The target is the bacterial RNA-binding protein KhpA.

Target sequence: MRDFLELIVKNIVDLPDKVVVDESEDDYGKVVLSISVDKTDMGKIIGKEGRIIKAVRDLVKILAVKANRRVNVQLTETD

Starting nanobody, numbered sequentially along the chain: QVQLVESGGGLVQAGGSLRLSCAASRSVSGLDPDGWYRQAPGKQRELVADILSSGGTIYADSVKGRFTIARDNAKNTAYLQMNSLKPEDTAVYYCNAWDLALLGKELWGQGTQVTVSS

The predicted pose of the binder on its target:
Amino acid sequence: MRDFLELIVKNIVDLPDKVVVDESEDDYGKVVLSISVDKTDMGKIIGKEGRIIKAVRDLVKILAVKANRRVNVQLTETD
Amino acid sequence: QVQLVESGGGLVQAGGSLRLSCAASRSVSGLDPDGWYRQAPGKQRELVADILSSGGTIYADSVKGRFTIARDNAKNTAYLQMNSLKPEDTAVYYCNAWDLALLGKELWGQGTQVTVSS
């Protein structure tokens, strides 16, 4: 899941070398994937009305179901 | 501050039905209800149903065929229709939402009690 998300995000943004995807768990055992991008790329990963990040999140959630896991995708403040 | 409010819980006999609602305390662009979880006494919170932004649905095996999740995009409200209720469905039911304004962090409601008597 983390590697898939990282690949997609690096191909969307202008500064792929600034992309970091961290994996953690919430208090209920749900996987949390946190995306960090350069400040200038934030709009690209979100998209108009969040359309890009929502589509990426749906794909990651489908992968999580196949792995019998639950996931949230979030963004991290940078800079 | 936006809060999620669950409603529609209560006491029902086995075989009965309930419909839960999850709504934001005010209209907020970018807040998407994700799904429903439940927590029975002495157990961990577990997924019941989840809805994708595309409209696809995910159900726990224990509720497949009995529960239906739906979203009303005009009202930004999620619903959980619970049919053929069993005593083992007794729990506090929580909805959650994904909040883009908070960078994709999840918000949780305070919960609504569902009690199914035998």
């Amino acid at each position: 899941m983390r590697d898939f998300l990282e690949l997609i995000v690096k191909n969307i943004v202008d500064l792929p070398d600034k992309v970091v995807v961290d994996e953690s768990e919430d208090d209920y055992g749900k996987v949390v994937l946190s995306i960090s991008v350069d400040k200038t790329d934030m709009g690209k990963i979100i998209g108009k009305e969040g359309r890009i990040i929502k589509a990426v999140r749906d794909l990651v959630k489908i992968l999580a179901v196949k792995a019998n896991r639950r996931v949230n995708v979030q963004l991290t403040e940078t800079d | 501050q936006v809060q999620l409010v669950e409603s529609g819980g209560g006491l029902v006999q086995a075989g009965g039905s309930l419909r839960l609602s999850c709504a934001a305390s005010r209209s907020v662009s970018g807040l998407d209800p994700d799904g429903w979880y439940r927590q029975a006494p002495g157990k961990q919170r577990e997924l019941v149903a989840d809805i994708l932004s595309s409209g696809g649905t995910i159900y726990a095996d224990s509720v497949k065929g009995r529960f239906t999740i739906a979203r009303d995009n005009a009202k930004n409200t999620a619903y959980l229709q619970m049919n053929s209720l069993k005593p083992e469905d007794t729990a506090v039911y929580y909805c959650n939402a994904w909040d883009l304004a908070l960078l994709g962090k999840e918000l949780w409601g305070q919960g609504t009690q569902v009690t199914v008597s035998s």

All structures and binding effects here are computed rather than measured, and may be mistaken.

## Step 1: D34W and E106Q

Together, D34W in CDR1 and E106Q in CDR3 are predicted to diminish binding sharply. In the starting nanobody, Asp34 forms a salt bridge with target Arg57, while Glu106 pairs with target Lys30, touches Asn72 and lies near the like-charged Asp26. The substitutions remove both negative charges and add a bulky ring. The variant has no reliable modelled complex, so neither change can be singled out. The starting design stays.

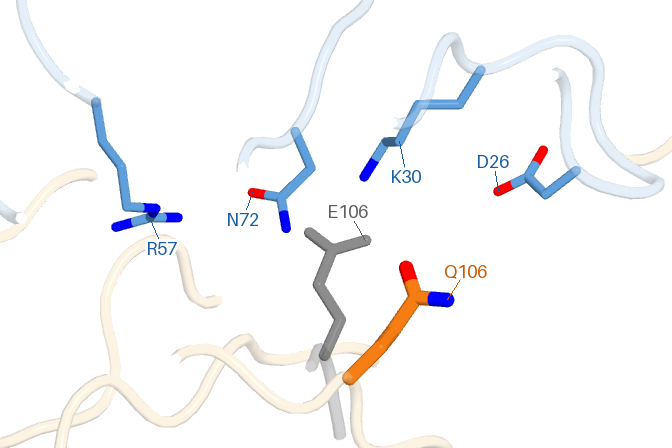
E106Q, with the old side chain in gray, the new one in orange, and target Asp26, Lys30, Arg57 and Asn72 in blue. The close-ups each come from a single predicted structure, whose polar contacts are dashed; the text follows the consensus of the predictions, so the two can differ.

## Step 2: L52F and S53T

The CDR2 substitutions L52F and S53T leave predicted binding about the same and are not kept. Phe52 rests against target Asp58, Lys61 and Ile62, as leucine does. Thr53 keeps the backbone hydrogen bond to target Asp58 but lacks serine's side-chain bonds to Asp58 and the Lys54 backbone. This helix face seems to accept larger residues, though opposing effects could be cancelling.

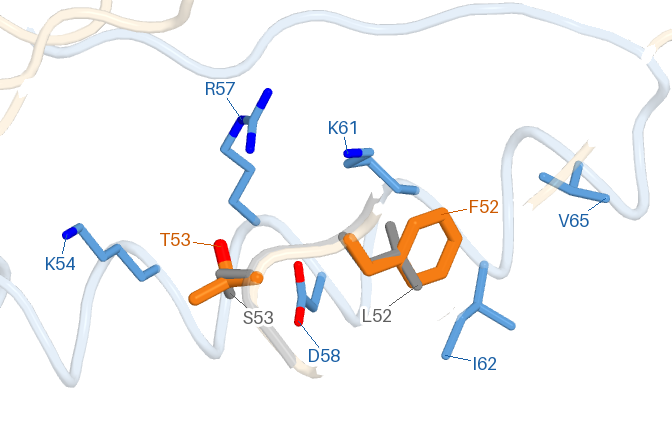
L52F and S53T beside target Lys54, Asp58, Lys61 and Ile62.

## Step 3: A101G

A101G in CDR3 makes no appreciable difference to predicted binding. Neither residue is in steady contact with the target, so losing the methyl group probably takes nothing from the interface. Ala101 is retained.

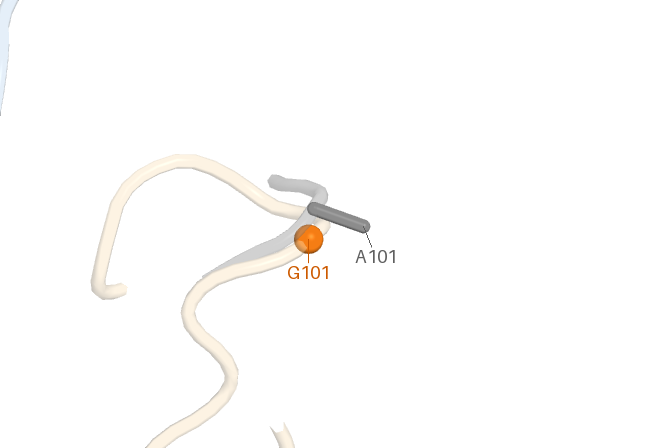
A101G, with no target residue near enough to be drawn.

## Step 4: G104S

G104S, also in CDR3, is predicted to diminish binding. The Gly104 backbone hydrogen-bonds to target Asn72, whereas serine leans against Gln74 instead. Binder Trp98 also loses its hydrogen bonds to target Asn72 and the Val73 backbone. Even a small side chain appears to shift the loop along this target strand, and Gly104 stays.

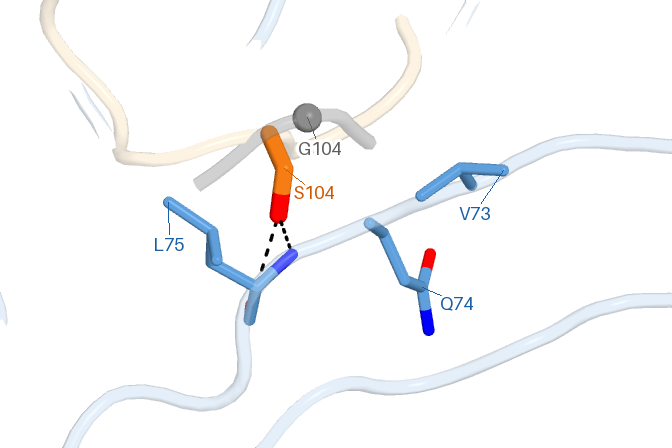
G104S next to target Val73, Gln74 and Leu75.

## Step 5: I58Y and L100K

Combining I58Y in CDR2 with L100K in CDR3 is predicted to diminish binding greatly. Both original residues make hydrophobic contacts, Ile58 with target Val65 and Leu100 with target Ile46. A large ring and a charged side chain may suit these spots poorly, but the variant cannot be placed on the target with confidence. Neither is kept.

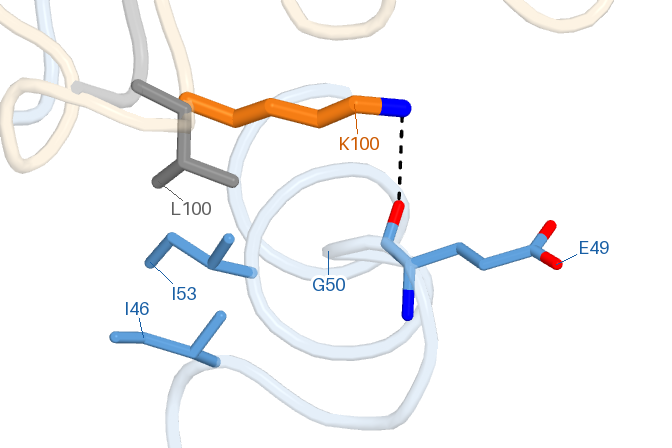
L100K with target Ile46, Glu49, Gly50 and Ile53.

## Step 6: L102R

L102R in CDR3 is predicted to boost binding, giving a new best design so far. Neither leucine nor arginine touches the target consistently, so the contacts do not explain the gain. Arg102 is carried forward.

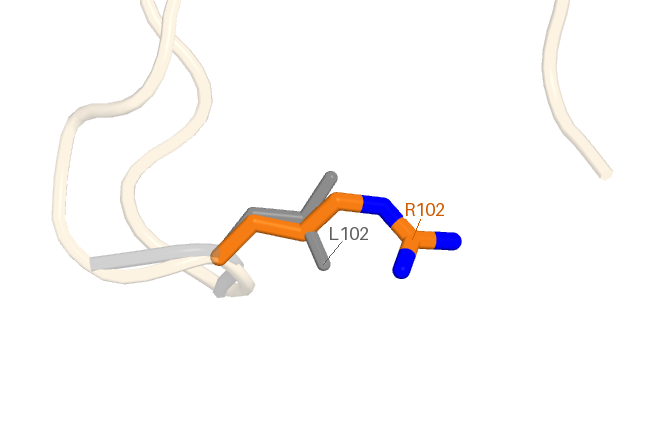
L102R, with no target residue close enough to appear.

## Step 7: D34T

Predicted binding gets a boost from D34T in CDR1, and the substitution is kept. Threonine gives up the salt bridge to target Arg57 and only grazes Arg57 and Lys61. Binder Asp32 switches its salt bridge from target Lys54 to Arg57 while settling against Lys54. Binder Ser53 loses a hydrogen bond to the target's Lys54 backbone, and Ser54 loses one to Asp58. A neutral residue at 34 may help by leaving Arg57 available to Asp32.

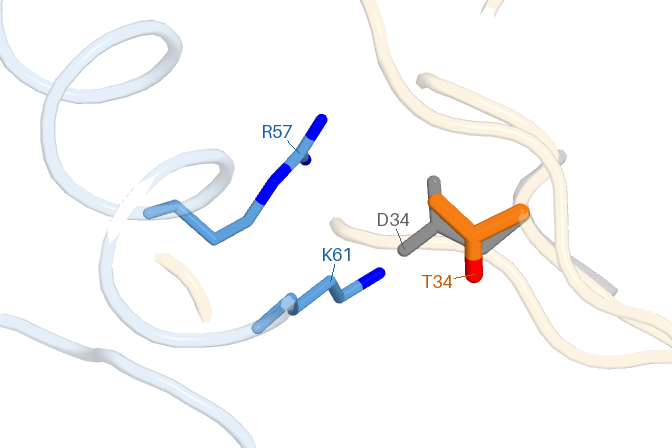
D34T near target Arg57 and Lys61.

## Step 8: L52G

L52G in CDR2 is predicted to diminish binding relative to the best design so far. Leu52 covers target Asp58, Lys61 and Ile62, while glycine hardly reaches Asp58. Binder Trp98 also loses its hydrogen bond to target Asn72. Since phenylalanine is tolerated in step 2, the position probably needs enough nonpolar bulk to cover the helix. Leu52 stays.

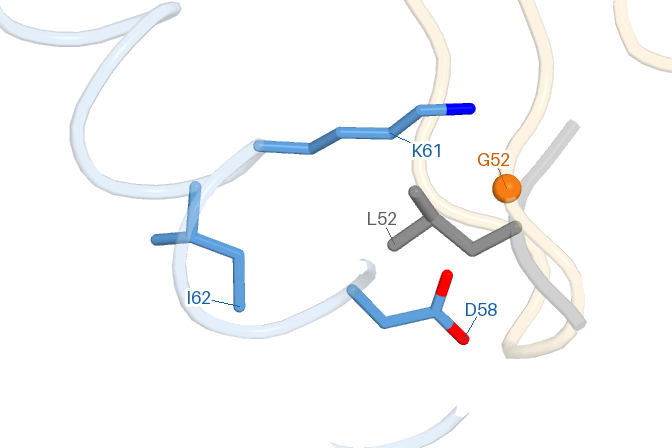
L52G opposite target Asp58, Lys61 and Ile62.

## Step 9: L100F and L103Y

The CDR3 pair L100F and L103Y is predicted to diminish binding and is dropped. Leu100 touches target Gly50 in the best design so far, and phenylalanine reaches Ile46 as well. Tyr103 preserves leucine's backbone hydrogen bond with target Leu75 and its contacts with Leu75 and Glu77. However, binder Trp98 no longer hydrogen-bonds to target Asn72, suggesting that one or both rings displace the loop.

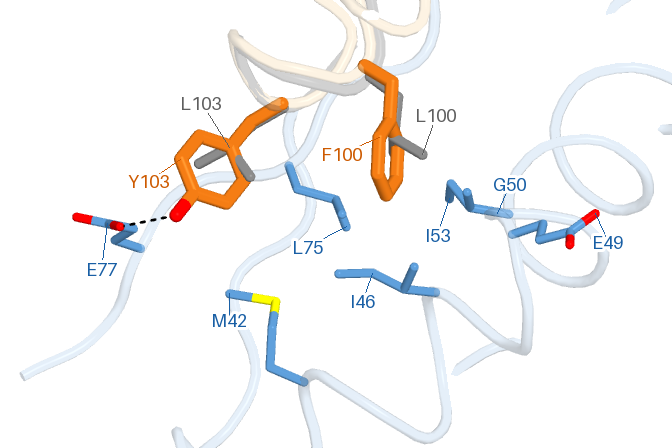
L100F and L103Y among target Ile46, Gly50, Leu75 and Glu77.

## Step 10: D50E

D50E in CDR2 is predicted to diminish binding severely. Asp50 forms a salt bridge with target Lys61. Glutamate has the same charge and is just one methylene longer, yet no dependable bound arrangement emerges. The extra length may fit poorly in these surroundings, and the best design so far is unchanged.

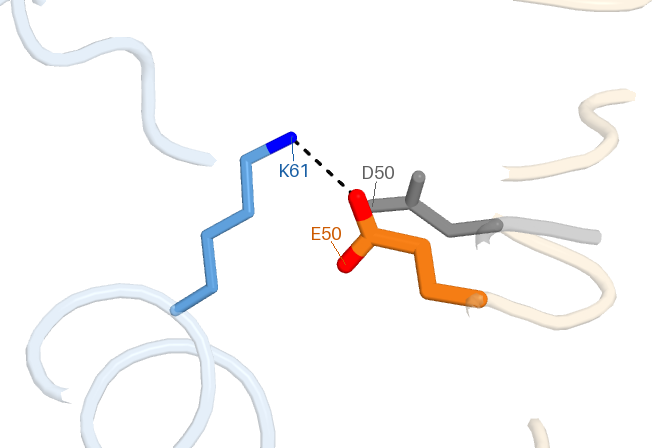
D50E beside target Lys61.

## Step 11: P33I and D50E

P33I in CDR1, made together with D50E, is predicted to boost binding, and both are carried forward. Glu50 maintains the salt bridge with target Lys61, while neither Pro33 nor Ile33 has a lasting target contact. Binder Ser53 stops touching target Lys54, and Ser54 loses its backbone hydrogen bond to target Asp58.

Only P33I separates this variant from step 10, so it is what makes Glu50 acceptable. Replacing the rigid proline may let the neighbouring loops adjust, although the contacts do not show how, and P33I is not tested alone.

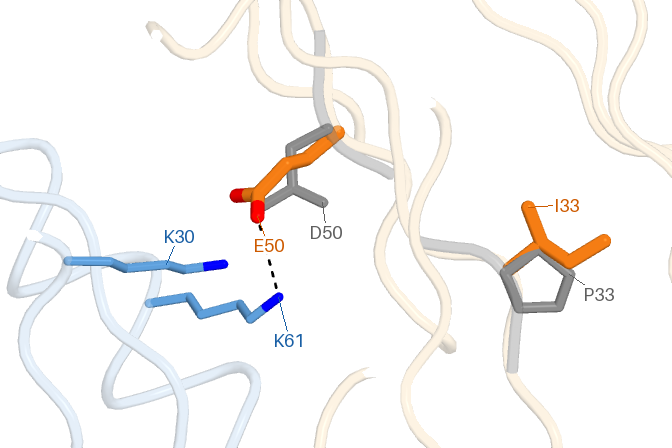
D50E and P33I with target Lys30 and Lys61.

## Step 12: E106Y

E106Y in CDR3 diminishes predicted binding and is not kept. Tyrosine hydrogen-bonds to target Lys30 and Lys61, lies against Lys30 and Asn72, and removes the like-charge pairing with Asp26. It cannot replace glutamate's salt bridge to target Lys30, however, which appears to be worth more than these gains.

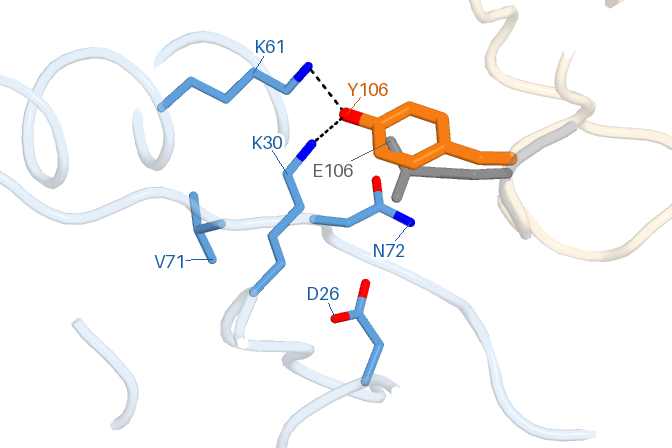
E106Y amid target Asp26, Lys30, Lys61 and Asn72.

## Step 13: T34D and L100I

T34D in CDR1 and L100I in CDR3 are jointly predicted to diminish binding sharply. Asp34 forms salt bridges with target Arg57 and Lys61, Ile100 touches target Ile53 in addition to Ile46, and binder Ser54 regains hydrogen bonds to target Asp58. These added contacts do not account for the loss. Both substitutions are discarded.

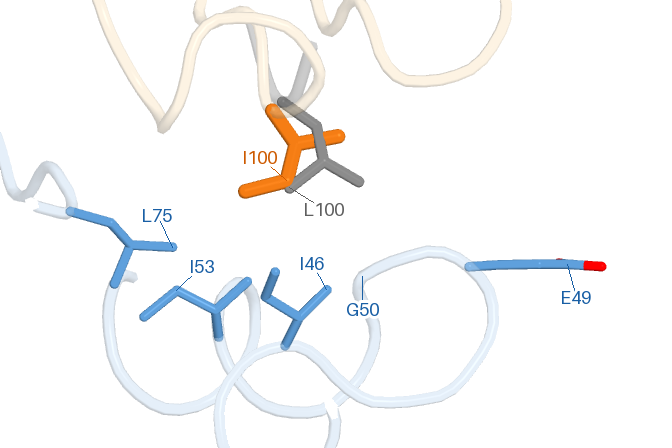
L100I near target Ile46, Gly50, Ile53 and Leu75.

## Step 14: L52D and S54K

With L52D and S54K in CDR2, predicted binding is greatly diminished. Leu52 lies across target Asp58, Lys61 and Ile62, and Ser54 just brushes Asp58. Aspartate would take away the nonpolar cover and put a negative charge beside target Asp58. That is a plausible cause, but the variant has no trustworthy modelled position and the lysine may contribute. Neither is kept.

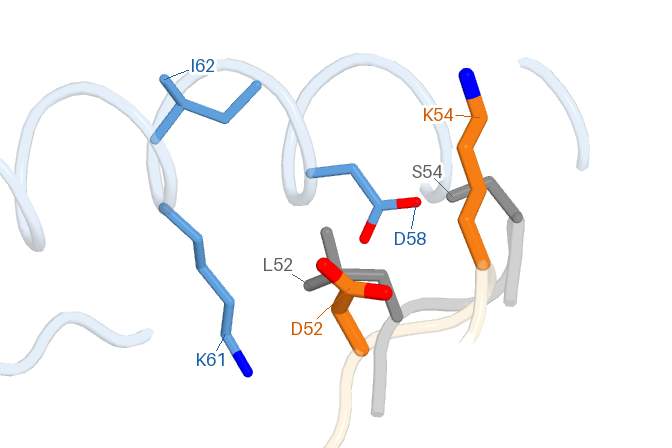
L52D and S54K facing target Asp58, Lys61 and Ile62.

## Step 15: T34D

On its own, T34D is predicted to diminish binding, so Thr34 stays. Aspartate pairs with target Arg57 and Lys61, which threonine only skims, and binder Ser53 and Ser54 recover hydrogen bonds. Binder Asp32, however, loses its salt bridge to Arg57. As in step 7, Asp32 seems the more useful partner for that arginine. The loss is smaller than in step 13, which suggests that L100I carries a cost of its own there.

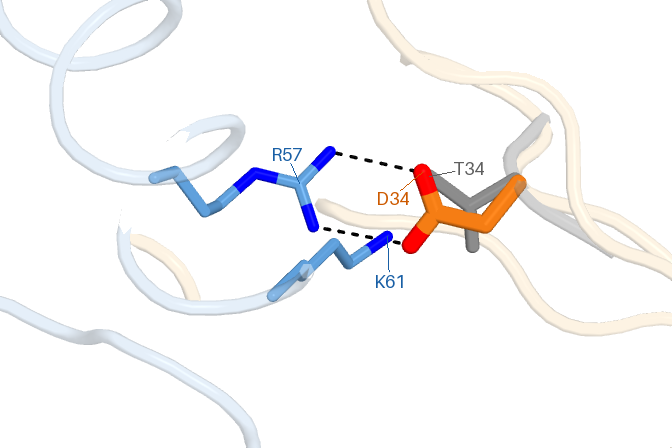
T34D alongside target Arg57 and Lys61.

## Step 16: I58M and L103V

I58M in CDR2 plus L103V in CDR3 is predicted to diminish binding by a wide margin. Met58 still meets target Val65. The shorter Val103 keeps its contact and backbone hydrogen bond with target Leu75 but no longer reaches Glu77. Binder Trp98 loses its bond to target Asn72, and framework Leu47 parts from target Arg70, though binder Glu50 and Ser54 gain contacts. CDR3 may sit less well on the strand, but the two effects cannot be separated. Both substitutions are dropped.

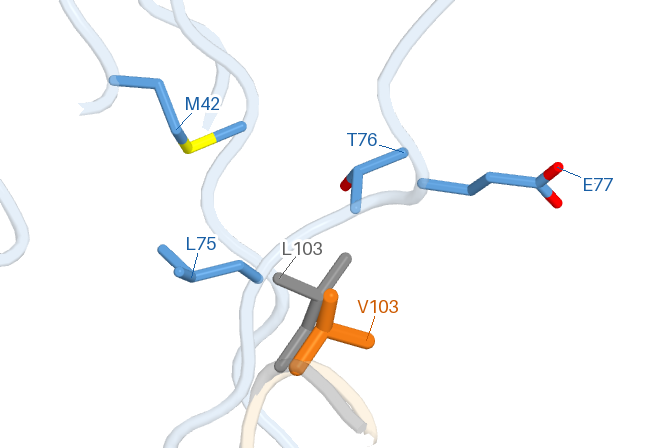
L103V with target Met42, Leu75, Thr76 and Glu77.

## Step 17: L100Y

L100Y in CDR3 is predicted to diminish binding steeply, and Leu100 is retained. Tyrosine keeps the contact with target Ile46, extends to Glu49, Gly50 and Lys54, and hydrogen-bonds to the Glu49 backbone. CDR2 also gains contacts, but binder Trp98 separates from target Lys54, and binder Leu47 from target Arg70. The ring may reseat the nanobody unfavorably. Since isoleucine also appears costly here, shape probably matters as well as size.

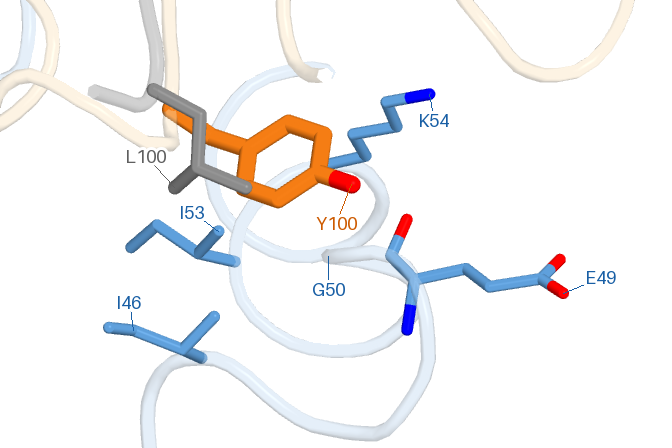
L100Y against target Ile46, Glu49, Gly50, Ile53 and Lys54.

## Step 18: D32W and K105N

Pairing D32W in CDR1 with K105N in CDR3 greatly diminishes predicted binding, and neither is kept. Asp32 has salt bridges to target Lys54 and Arg57, which tryptophan scarcely contacts. Binder position 105 only brushes target Asn72 and Gln74 either way.

The framework shifts too: Tyr37 loses its hydrogen bond to target Lys30 and meets Arg70, while Arg45 and Leu47 leave target Tyr28 and Arg70, respectively. A new salt bridge from binder Glu50 to target Arg57 apparently cannot compensate. Losing Asp32's charge is the likelier cause, but it is not isolated.

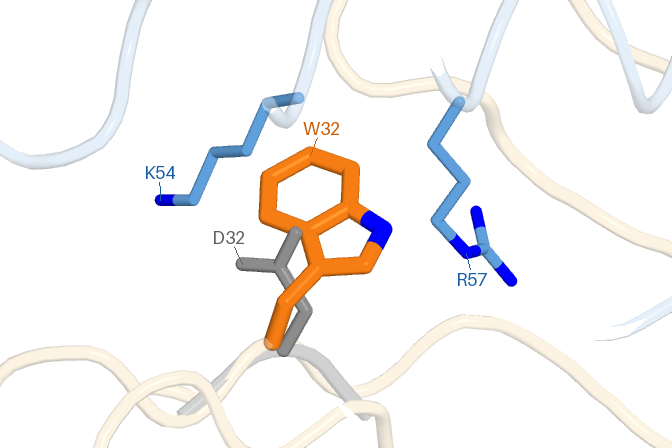
D32W next to target Lys54 and Arg57.

## The final design

The best design overall comes from step 11 and carries P33I, D34T, D50E and L102R. Together they are predicted to boost binding greatly over the start, and the interface is modelled with confidence.

Final sequence: QVQLVESGGGLVQAGGSLRLSCAASRSVSGLDITGWYRQAPGKQRELVAEILSSGGTIYADSVKGRFTIARDNAKNTAYLQMNSLKPEDTAVYYCNAWDLARLGKELWGQGTQVTVSS

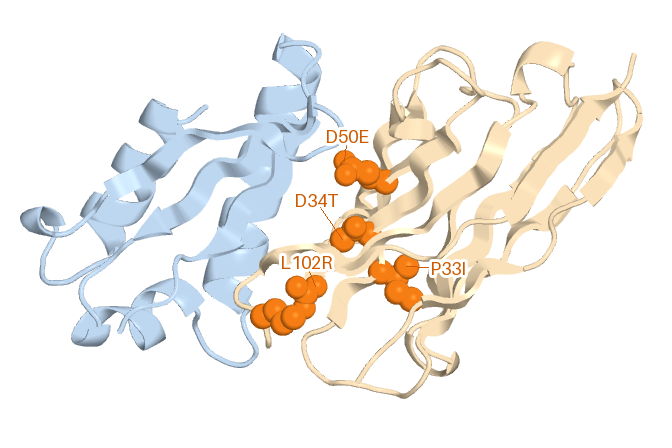
The final complex, with KhpA in pale blue, the nanobody in pale orange and the side chains that differ from the start as orange spheres.

## What KhpA wants from a binder

The predictions favor well-placed acidic side chains against the target's basic ones: binder Asp32 with Lys54 and Arg57, Glu50 with Lys61, and Glu106 with Lys30. Glu50 is favored only alongside Ile33. At binder position 34, neutral threonine does better than another acid, and at 102, arginine does better than leucine despite making no steady contact.

Aliphatic side chains suit the target's helices, with binder Leu52 over Asp58, Lys61 and Ile62, Ile58 on Val65, and Leu100 on Ile46. Binder Trp98 spans helix and strand, lying against Ile53, Lys54 and Arg57 and hydrogen-bonding to Asn72 and Val73. The backbones of binder Leu103 and Gly104 bond to the same strand, and framework Tyr37, Arg45 and Leu47 meet target Lys30, Tyr28 and Arg70. Trp98 and these framework residues are never varied, so their importance is inferred from contacts.

The predictions argue against removing the binder's side chain at 52, adding one at 104, neutralizing 106 or replacing leucine at 100. Changes at 32, 58 and 103 also fare badly, though they are tested only in pairs. Added contacts alone are a poor guide, since several variants gain them and are still predicted to bind more weakly.